A methionine lay on one of the strands that formed the binding site, an oily side chain in a surface otherwise rich in aspartate and glutamate. The site belonged to a DUF2283 domain-containing protein from Actinomycetes, and the binder was a helical miniprotein of 94 residues. Nothing was measured in a laboratory: all structures were computed, and every effect was judged from the predicted interface.

Target sequence: METPSGTYDAEADAAYFYVVAHIGDDEAVQQEMIDRPDGYVGLDFDRQGRLLGVEVIGARAQLRAETLNALRRIDV

Starting design: QSYFSRNELLAHLRVLMVELAQLEFGLSKIEAMKEVRNEVSELRDDVKDLYLSVRFNRKDFDSEGSEKKLEEYSKKYLEKFDKYREFKDELAAQ

The predicted pose of the binder on its target:
């Protein structure tokens, strides 16, 4: 089983999953958020409306521990 | 006077978004606090709108205005959290 490519910021409890191999600067121009009891799940889209990535705000409560633990830490 | 950068504002907003979500969930279990819960739900919408604005309105980014809104919303969060805590303290004292 392959693990998702993504990052986790433990200070903000926010995770980000890449749907594409690379996301360029300013490539994401909009986000659609799904309200959750424990935070949000946000979908980032480019100018043509194609999905670039998924942001999980409130990641500790919304992700399986194995998924969260596999993400690259970007917090200090 | 120096204000938070865009990235610093986004980090603070993400923390506040989580805090508000947790508070609303806690309030959802307490019928007596339905009005406070509704106020928190509205605040969640306000904070979400600010987050999206800070993140995507790059050319006209208003650091000072955004930071003042963050401060206002954080203060409102603390006021609502204090009401929740006071209610919980009253129950524990029974």
């Amino acid at each position: 089983m392959e693990t998702p490519s993504g990052t986790y910021d433990a200070e903000a409890d926010a995770a980000y999953f890449y749907v594409v191999a690379h996301i360029g600067d300013d490539e994401a121009v909009q986000q659609e958020m799904i309200d959750r009891p424990d935070g949000y799940v946000g979908l980032d889209f480019d100018r043509q409306g194609r999905l670039l990535g998924v942001e999980v705000i409130g990641a500790r409560a919304q992700l399986r521990a194995e998924t969260l633990n596999a993400l690259r830490r970007i917090d200090v | 006077q120096s204000y938070f950068s865009r990235n610093e504002l986004l980090a603070h907003l993400r923390v506040l978004m989580v805090e508000l979500a947790q508070l609303e969930f806690g309030l959802s279990k307490i019928e007596a606090m339905k009005e406070v819960r509704n106020e928190v739900s509205e605040l969640r919408d306000d904070v979400k709108d600010l987050y999206l604005s800070v993140r995507f309105n790059r050319k006209d980014f208003d650091s000072e205005g955004s930071e003042k809104k963050l401060e206002e919303y954080s203060k409102k969060y603390l006021e609502k959290f204090d009401k929740y805590r006071e209610f919980k303290d009253e129950l524990a004292a029974q």

That methionine, the target's M33, lay against the binder's M17, K48, Y51 and L52. The binder's first two helices made most of the contacts. All changes below were made to the binder, and the starting design served as the first lead.

## Round 1: Positions 52, 55 and 58

The first variant carried L52→K/R55→E/R58→Q. L52 had rested on the target's M33, R55 had formed salt bridges with the target's D44 and E55 and a hydrogen bond to its Q31, and R58 had paired with its D26. The modelled interface was plausibly far less stable afterwards.

The lysine hydrogen-bonded to the backbone of the target's Q31, the glutamate found no lasting partner, and the glutamine only grazed the target's D25. Exchanging a positive charge for a negative one beside acidic residues was probably costly, though the changes were not separated.

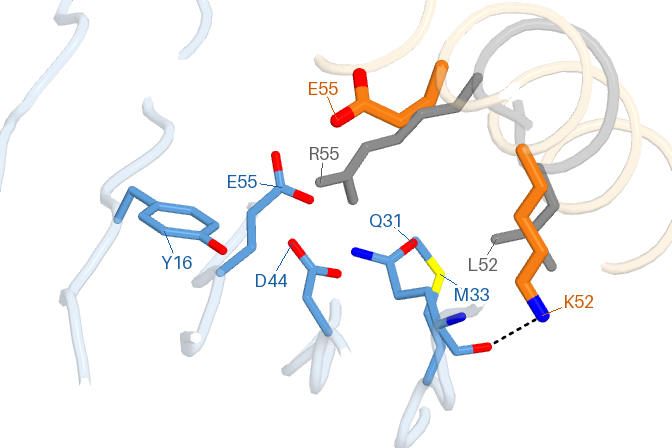
R55→E and L52→K near the target's Q31, M33, D44 and E55, with old side chains gray, new ones orange and target residues blue. Each close-up shows one of several predicted models, with close polar atoms joined by dashes; a bond that most other predictions lack is treated as absent in the text.

## Round 2: Positions 18 and 51

V18→A/Y51→I altered both main helices. V18 had touched the target's I57 and G58, while Y51 had covered its M33 and I57 and hydrogen-bonded to its E55. Under these changes, the interface was predicted to become much weaker.

The variant could not be placed reliably on the target. Both new side chains were smaller, so together they may have left the target's I57 poorly covered.

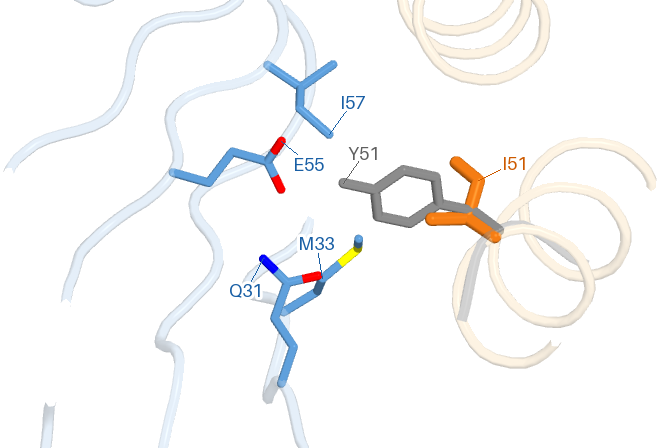
Y51→I, laid onto the earlier design's pose, beside the target's M33, E55 and I57.

## Round 3: Positions 17, 44 and 45

Next came M17→G/R44→L/D45→L. M17 had nestled against the target's M33, Y40 and I57. R44 had hydrogen-bonded to the target's Y40 and to the backbone of its R36 and G39, and D45 had sat near the like charge of its D35. The bottom line was far poorer predicted binding.

None of the new residues kept a stable contact. Glycine offers no side chain for packing and leucine cannot donate side-chain hydrogen bonds, losses that presumably outweighed any relief from charge repulsion.

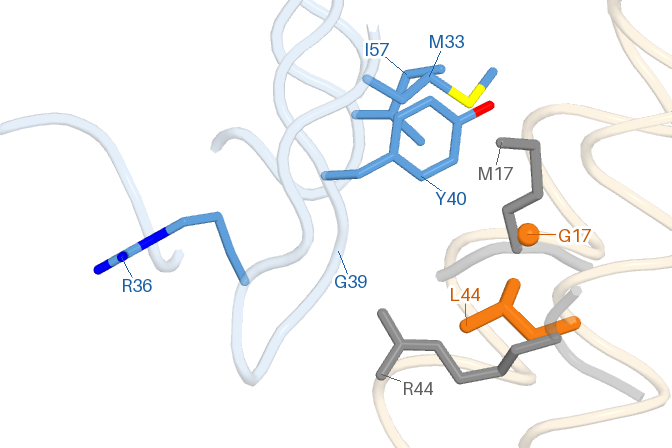
M17→G and R44→L with the target's M33, R36, G39, Y40 and I57.

## Round 4: Positions 11, 14 and 22

A11→T/R14→K/Q22→R fell along the first helix. A11 had brushed the target's A12, R14 had touched the same alanine and paired with the target's E55, and Q22 had skimmed its P37. Against the current lead, the variant won on predicted affinity and took its place.

T11 settled against the target's E11 and A12. K14 kept the arginine's contacts and added the target's I57, while R22 lay loosely by its P37 and D38. The binder's R55 lost its hydrogen bond to the target's Q31. Closer packing and extra positive charge near an acidic loop could each have helped.

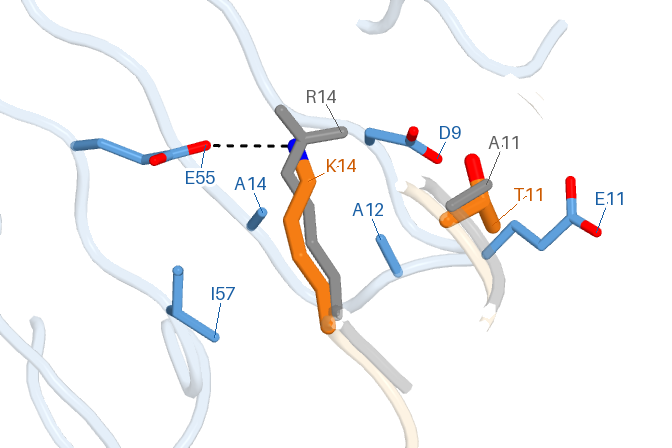
R14→K and A11→T among the target's E11, A12, E55 and I57.

## Round 5: Positions 21, 51 and 55

In A21→Y/Y51→K/R55→K, the alanine had lain against the target's D38, the tyrosine had spanned its M33, I57 and E55, and the arginine had bridged its D44 and E55. The computed consequence was that binding worsened sharply.

Y21 hydrogen-bonded to the target's D35 and pressed along its D38, G39 and Y40. K51 bonded to the target's Y40 and E55, and K55 kept the salt bridges. However, the packing of binder positions 17 and 51 against the target's M33 and I57 disappeared, which suggested that new polar contacts could not replace nonpolar cover.

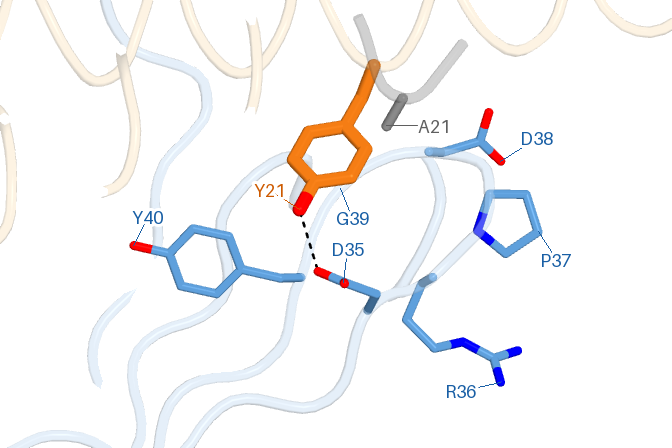
A21→Y beside the target's D35, D38, G39 and Y40.

## Round 6: Positions 21 and 82

A21→S/D82→E combined the alanine next to the target's D38 with a fourth-helix aspartate that had no regular partner. Against the current lead, the variant likely tied on predicted binding, and it was not kept.

S21 still met the target's D38, the binder's R22 gained a salt bridge to that aspartate, and E82 remained unengaged. Serine was apparently small enough to stand in for alanine.

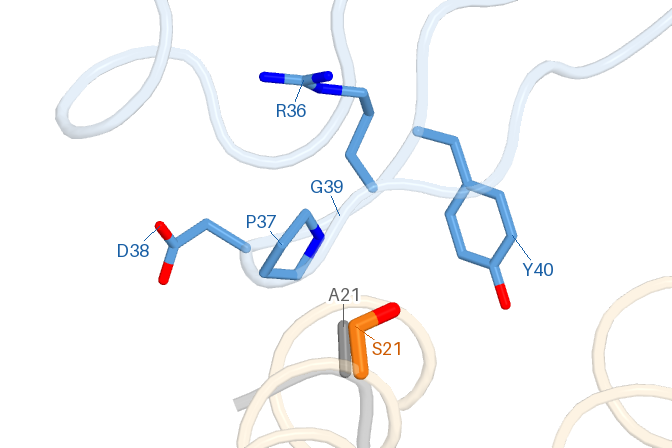
A21→S against the target's loop from R36 to G39 and the adjoining Y40.

## Round 7: Positions 55 and 56

R55→M/F56→Y changed the arginine paired with the target's D44 and E55 and the phenylalanine lying along its A28, V29, Q30 and Q31. The resulting interface was, by prediction, plausibly much less stable.

Y56 preserved the ring's contacts and added a hydrogen bond to the target's D44, whereas M55 held on to nothing. The missing charge was the likelier cause, since methionine has reach but cannot form salt bridges.

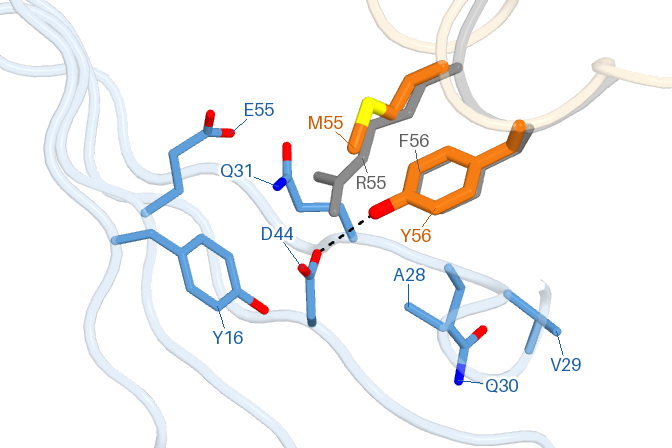
F56→Y and R55→M with the target's A28 to Q31, D44 and E55.

## Round 8: Positions 14 and 55

K14→M/R55→A replaced both partners of the target's E55. K14 had also touched the target's A12 and I57, and R55 had also paired with its D44. Under this pair, the interface was expected to become far weaker.

No dependable binding pose emerged. Burying the target's glutamate without either countercharge would plausibly be unfavorable.

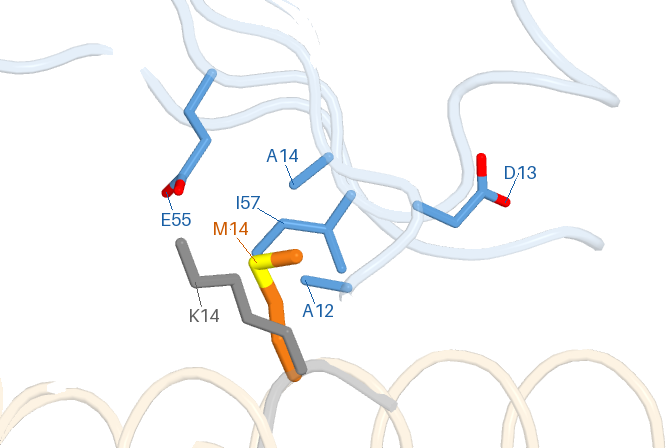
K14→M, laid onto the earlier design's pose, near the target's A12, E55 and I57.

## Round 9: Positions 14, 38 and 58

K14→R/N38→Q/R58→K involved the lysine at the target's A12, I57 and E55, a second-helix asparagine without steady contacts, and the arginine at the target's D26. On balance, predicted binding was essentially unaffected, and the lead stood.

R14 reproduced the lysine's contacts, K58 kept the salt bridge, and Q38 stayed free. Either basic residue seemed to serve at both interface positions, hinting that the gain in round 4 owed more to T11 or R22 than to K14.

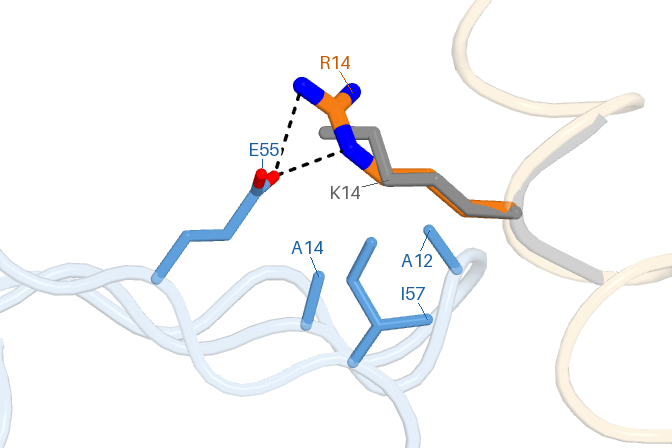
K14→R with the target's A12, A14, E55 and I57.

## Round 10: Positions 51 and 52

Y51→L/L52→I altered neighbors that both rested on the target's M33, with the tyrosine also reaching its I57 and E55. The variant roughly tied with the current lead on predicted affinity and was set aside.

Both new residues made only glancing contact with the target's Q31 and M33. The binder's R55 traded its salt bridge with the target's E55 for a hydrogen bond to Q31 on the same chain. The contacts did not explain the tie, but tyrosine was evidently replaceable, which cast more suspicion on V18→A in round 2.

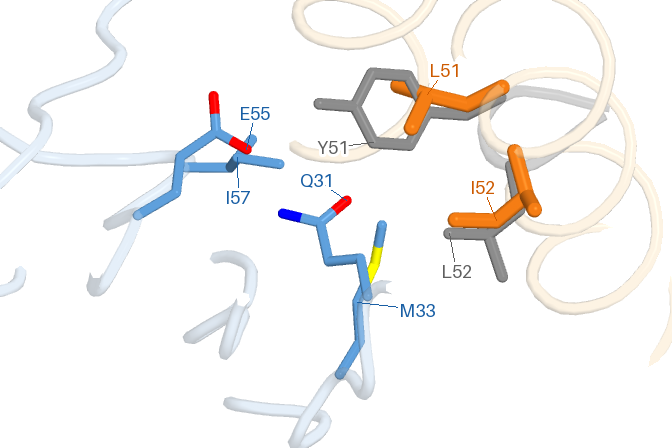
Y51→L and L52→I beside the target's Q31, M33, E55 and I57.

## Round 11: Positions 52 and 55

L52→Y/R55→Q replaced the leucine on the target's M33 and the arginine bridging its D44 and E55. In the prediction, binding worsened, though less severely than with earlier changes to this arginine.

Y52 covered the target's Q31 and M33, but Q55 had no persistent contact, and the binder's M17 and A21 lost packing. A polar but neutral amide probably could not match the arginine's attraction to the carboxylates.

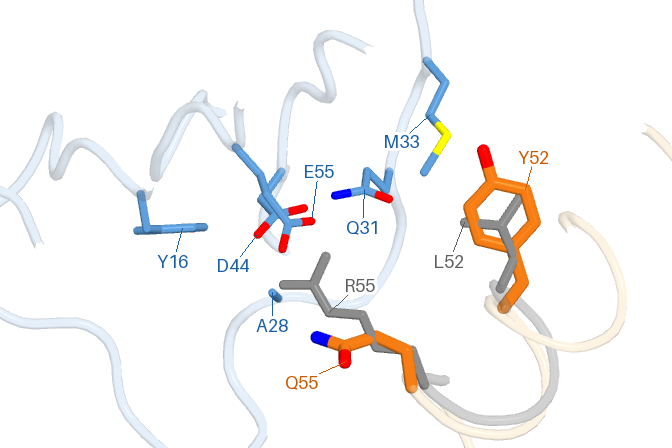
R55→Q and L52→Y near the target's Q31, M33, D44 and E55.

## Round 12: Positions 14 and 55

K14→P/R55→L returned to the lysine at the target's A12, I57 and E55 and the arginine at its D44 and E55. Against the current lead, the variant likely lost on predicted binding by a wide margin.

Its position on the target was uncertain. Both charges were again gone, and proline, which cannot donate a backbone hydrogen bond, may also have bent the first helix.

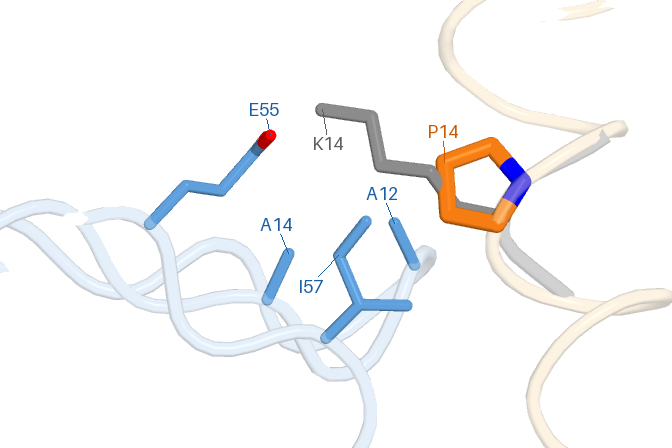
K14→P, laid onto the earlier design's pose, by the target's A12, E55 and I57.

## Round 13: Positions 21, 22 and 52

Before A21→S/R22→Y/L52→R, the alanine had met the target's D38, R22 had grazed its P37 and D38, and the leucine had touched its M33. The modelled interface was plausibly as stable as before, so the lead was retained.

Y22 leaned on the target's D38, S21 skimmed the surrounding loop, and R52 lightly touched the target's Q31 and M33. Positions 22 and 52 appeared permissive, although offsetting effects could not be excluded.

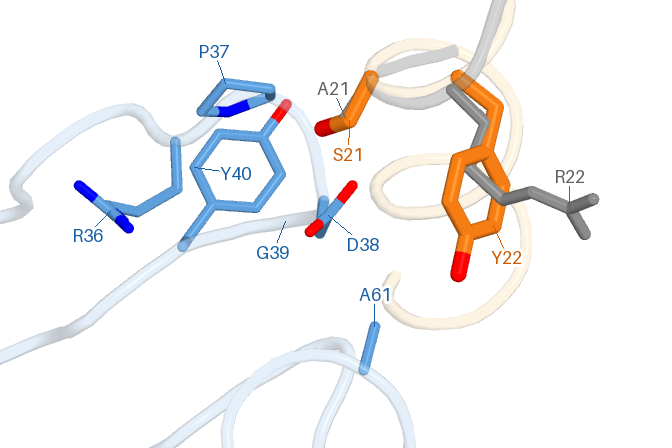
A21→S and R22→Y along the target's R36, P37, D38, G39 and Y40.

## Round 14: Positions 25 and 62

F25→H/D62→E paired a first-helix ring resting on the target's P37 with a third-helix aspartate that made no lasting contact. Under these changes, the interface was predicted to become stronger, and the variant became the current lead.

H25 still lay against the proline, and E62 remained unengaged. A more polar ring might suit this acidic loop, and glutamate favors helices more than aspartate does, but the contacts showed no clear cause.

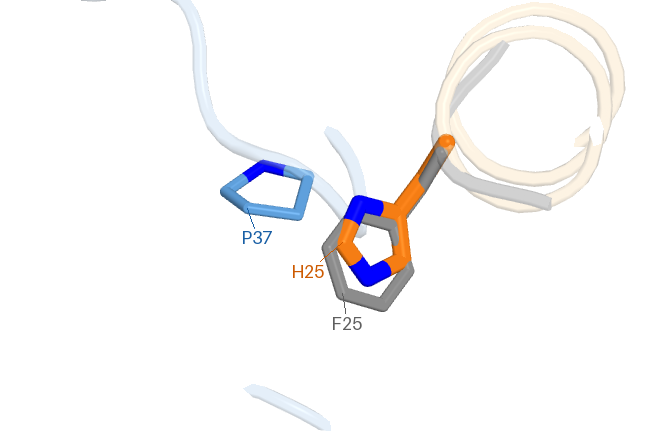
F25→H against the target's P37.

## Round 15: Positions 18 and 51

V18→K/Y51→L changed the valine on the target's I57 and G58 and the tyrosine on its M33, I57 and E55. The upshot was poorer predicted binding.

The binder shifted. K18 kept the valine's contacts and paired with the target's D13, but approached its positively charged R60, while L51 only brushed the target's E55. The binder's K14 left that glutamate for the target's D9, and its M17 came off the target's M33. Because Y51→L had been tolerated in round 10, the long, charged K18 was the likelier culprit.

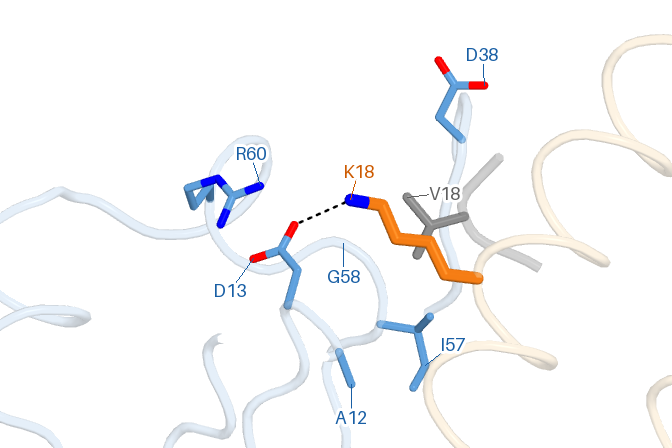
V18→K among the target's D13, I57, G58 and R60.

## Round 16: Positions 2, 58 and 84

Of the residues in S2→N/R58→K/Y84→T, only the third-helix R58 had engaged the target, through a salt bridge to its D26. The variant about tied with the current lead on predicted affinity and was not adopted.

K58 merely grazed the target's D25 and D26, and N2 and T84 found no partners. This peripheral salt bridge seemed to contribute little.

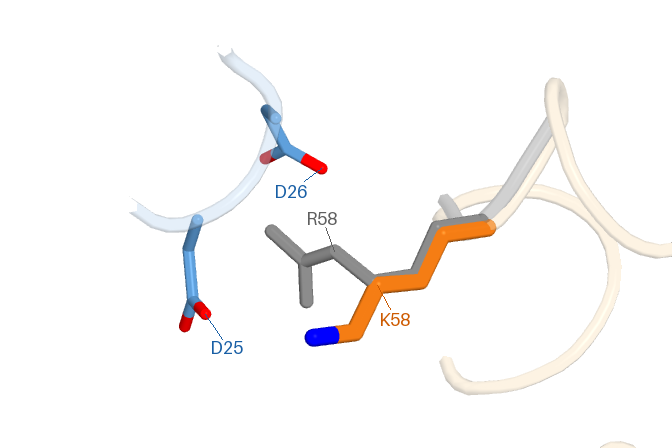
R58→K near the target's D25 and D26.

## Round 17: Positions 15, 17 and 55

V15→P/M17→F/R55→L replaced the valine on the target's A12, the methionine on its M33 and Y40, and the arginine at its D44 and E55. As computed, binding worsened greatly.

The complex had no trustworthy arrangement. A proline within the helix, a rigid ring in place of flexible methionine, and the lost charge were all possible causes.

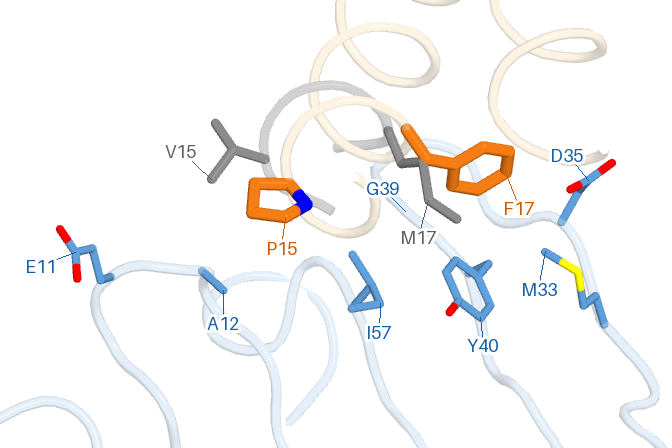
M17→F and V15→P with the target's A12, M33, Y40 and I57.

## Round 18: Positions 68 and 74

K68→A/S74→T changed fourth-helix residues with no sustained contact with the target. Against the current lead, the variant likely tied on predicted binding, and the lead stayed.

Neither new residue engaged the target, as would be expected of positions away from the interface.

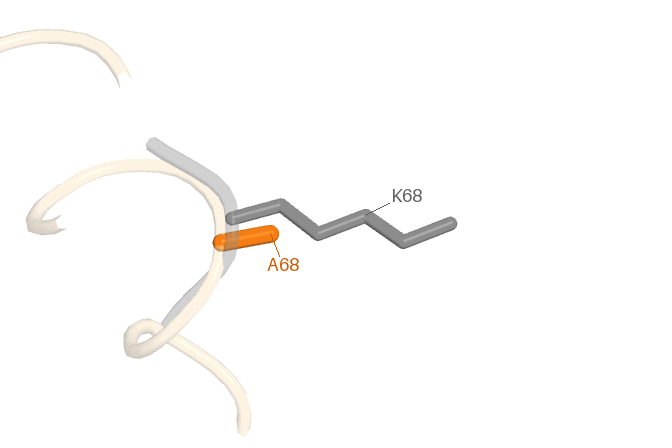
K68→A, with no target residue close enough to be drawn.

## What the predictions favor

The best design was that of round 14, which carried A11→T/R14→K/Q22→R/F25→H/D62→E. It ranked above the start, and its interface was predicted with confidence.

Final design: QSYFSRNELLTHLKVLMVELARLEHGLSKIEAMKEVRNEVSELRDDVKDLYLSVRFNRKDFESEGSEKKLEEYSKKYLEKFDKYREFKDELAAQ

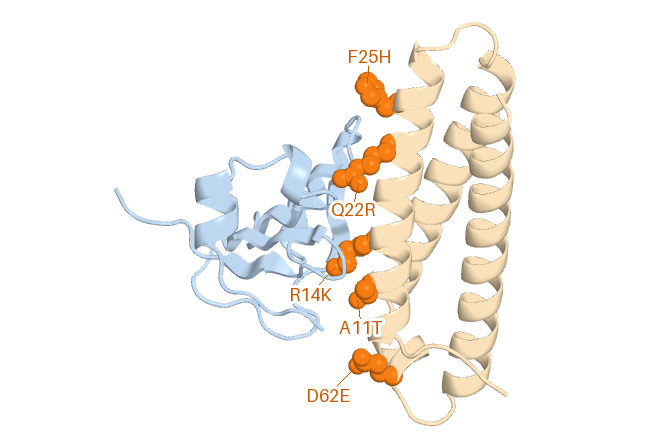
The final complex, with the target pale blue, the binder pale orange and the side chains that differ from the start as orange spheres.

The predictions favored positive charge facing the target's D44 and E55, with lysine or arginine at binder position 14 and arginine at 55. Every variant lacking R55 fared worse, although each carried other changes too. They also favored nonpolar cover for the target's M33, Y40 and I57, supplied by the binder's M17, V18 and a tyrosine or leucine at 51. The best design further retained R44 for hydrogen bonds to the target's loop, K48 for a salt bridge to its D35, and F56 along its A28 to Q31, though the worth of each was never isolated.

At the edges, the predictions favored a small residue at binder position 21 and, as parts of improving combinations, threonine at 11 and histidine at 25. Positions 22, 52 and 58 accepted some variety. The features to avoid, judging from the combinations that lost predicted affinity, were neutral or acidic residues at 55, loss of the charge at 14, glycine or phenylalanine at 17, alanine or lysine at 18, proline within the first helix, and new polar contacts gained at the expense of packing around the target's M33 and I57.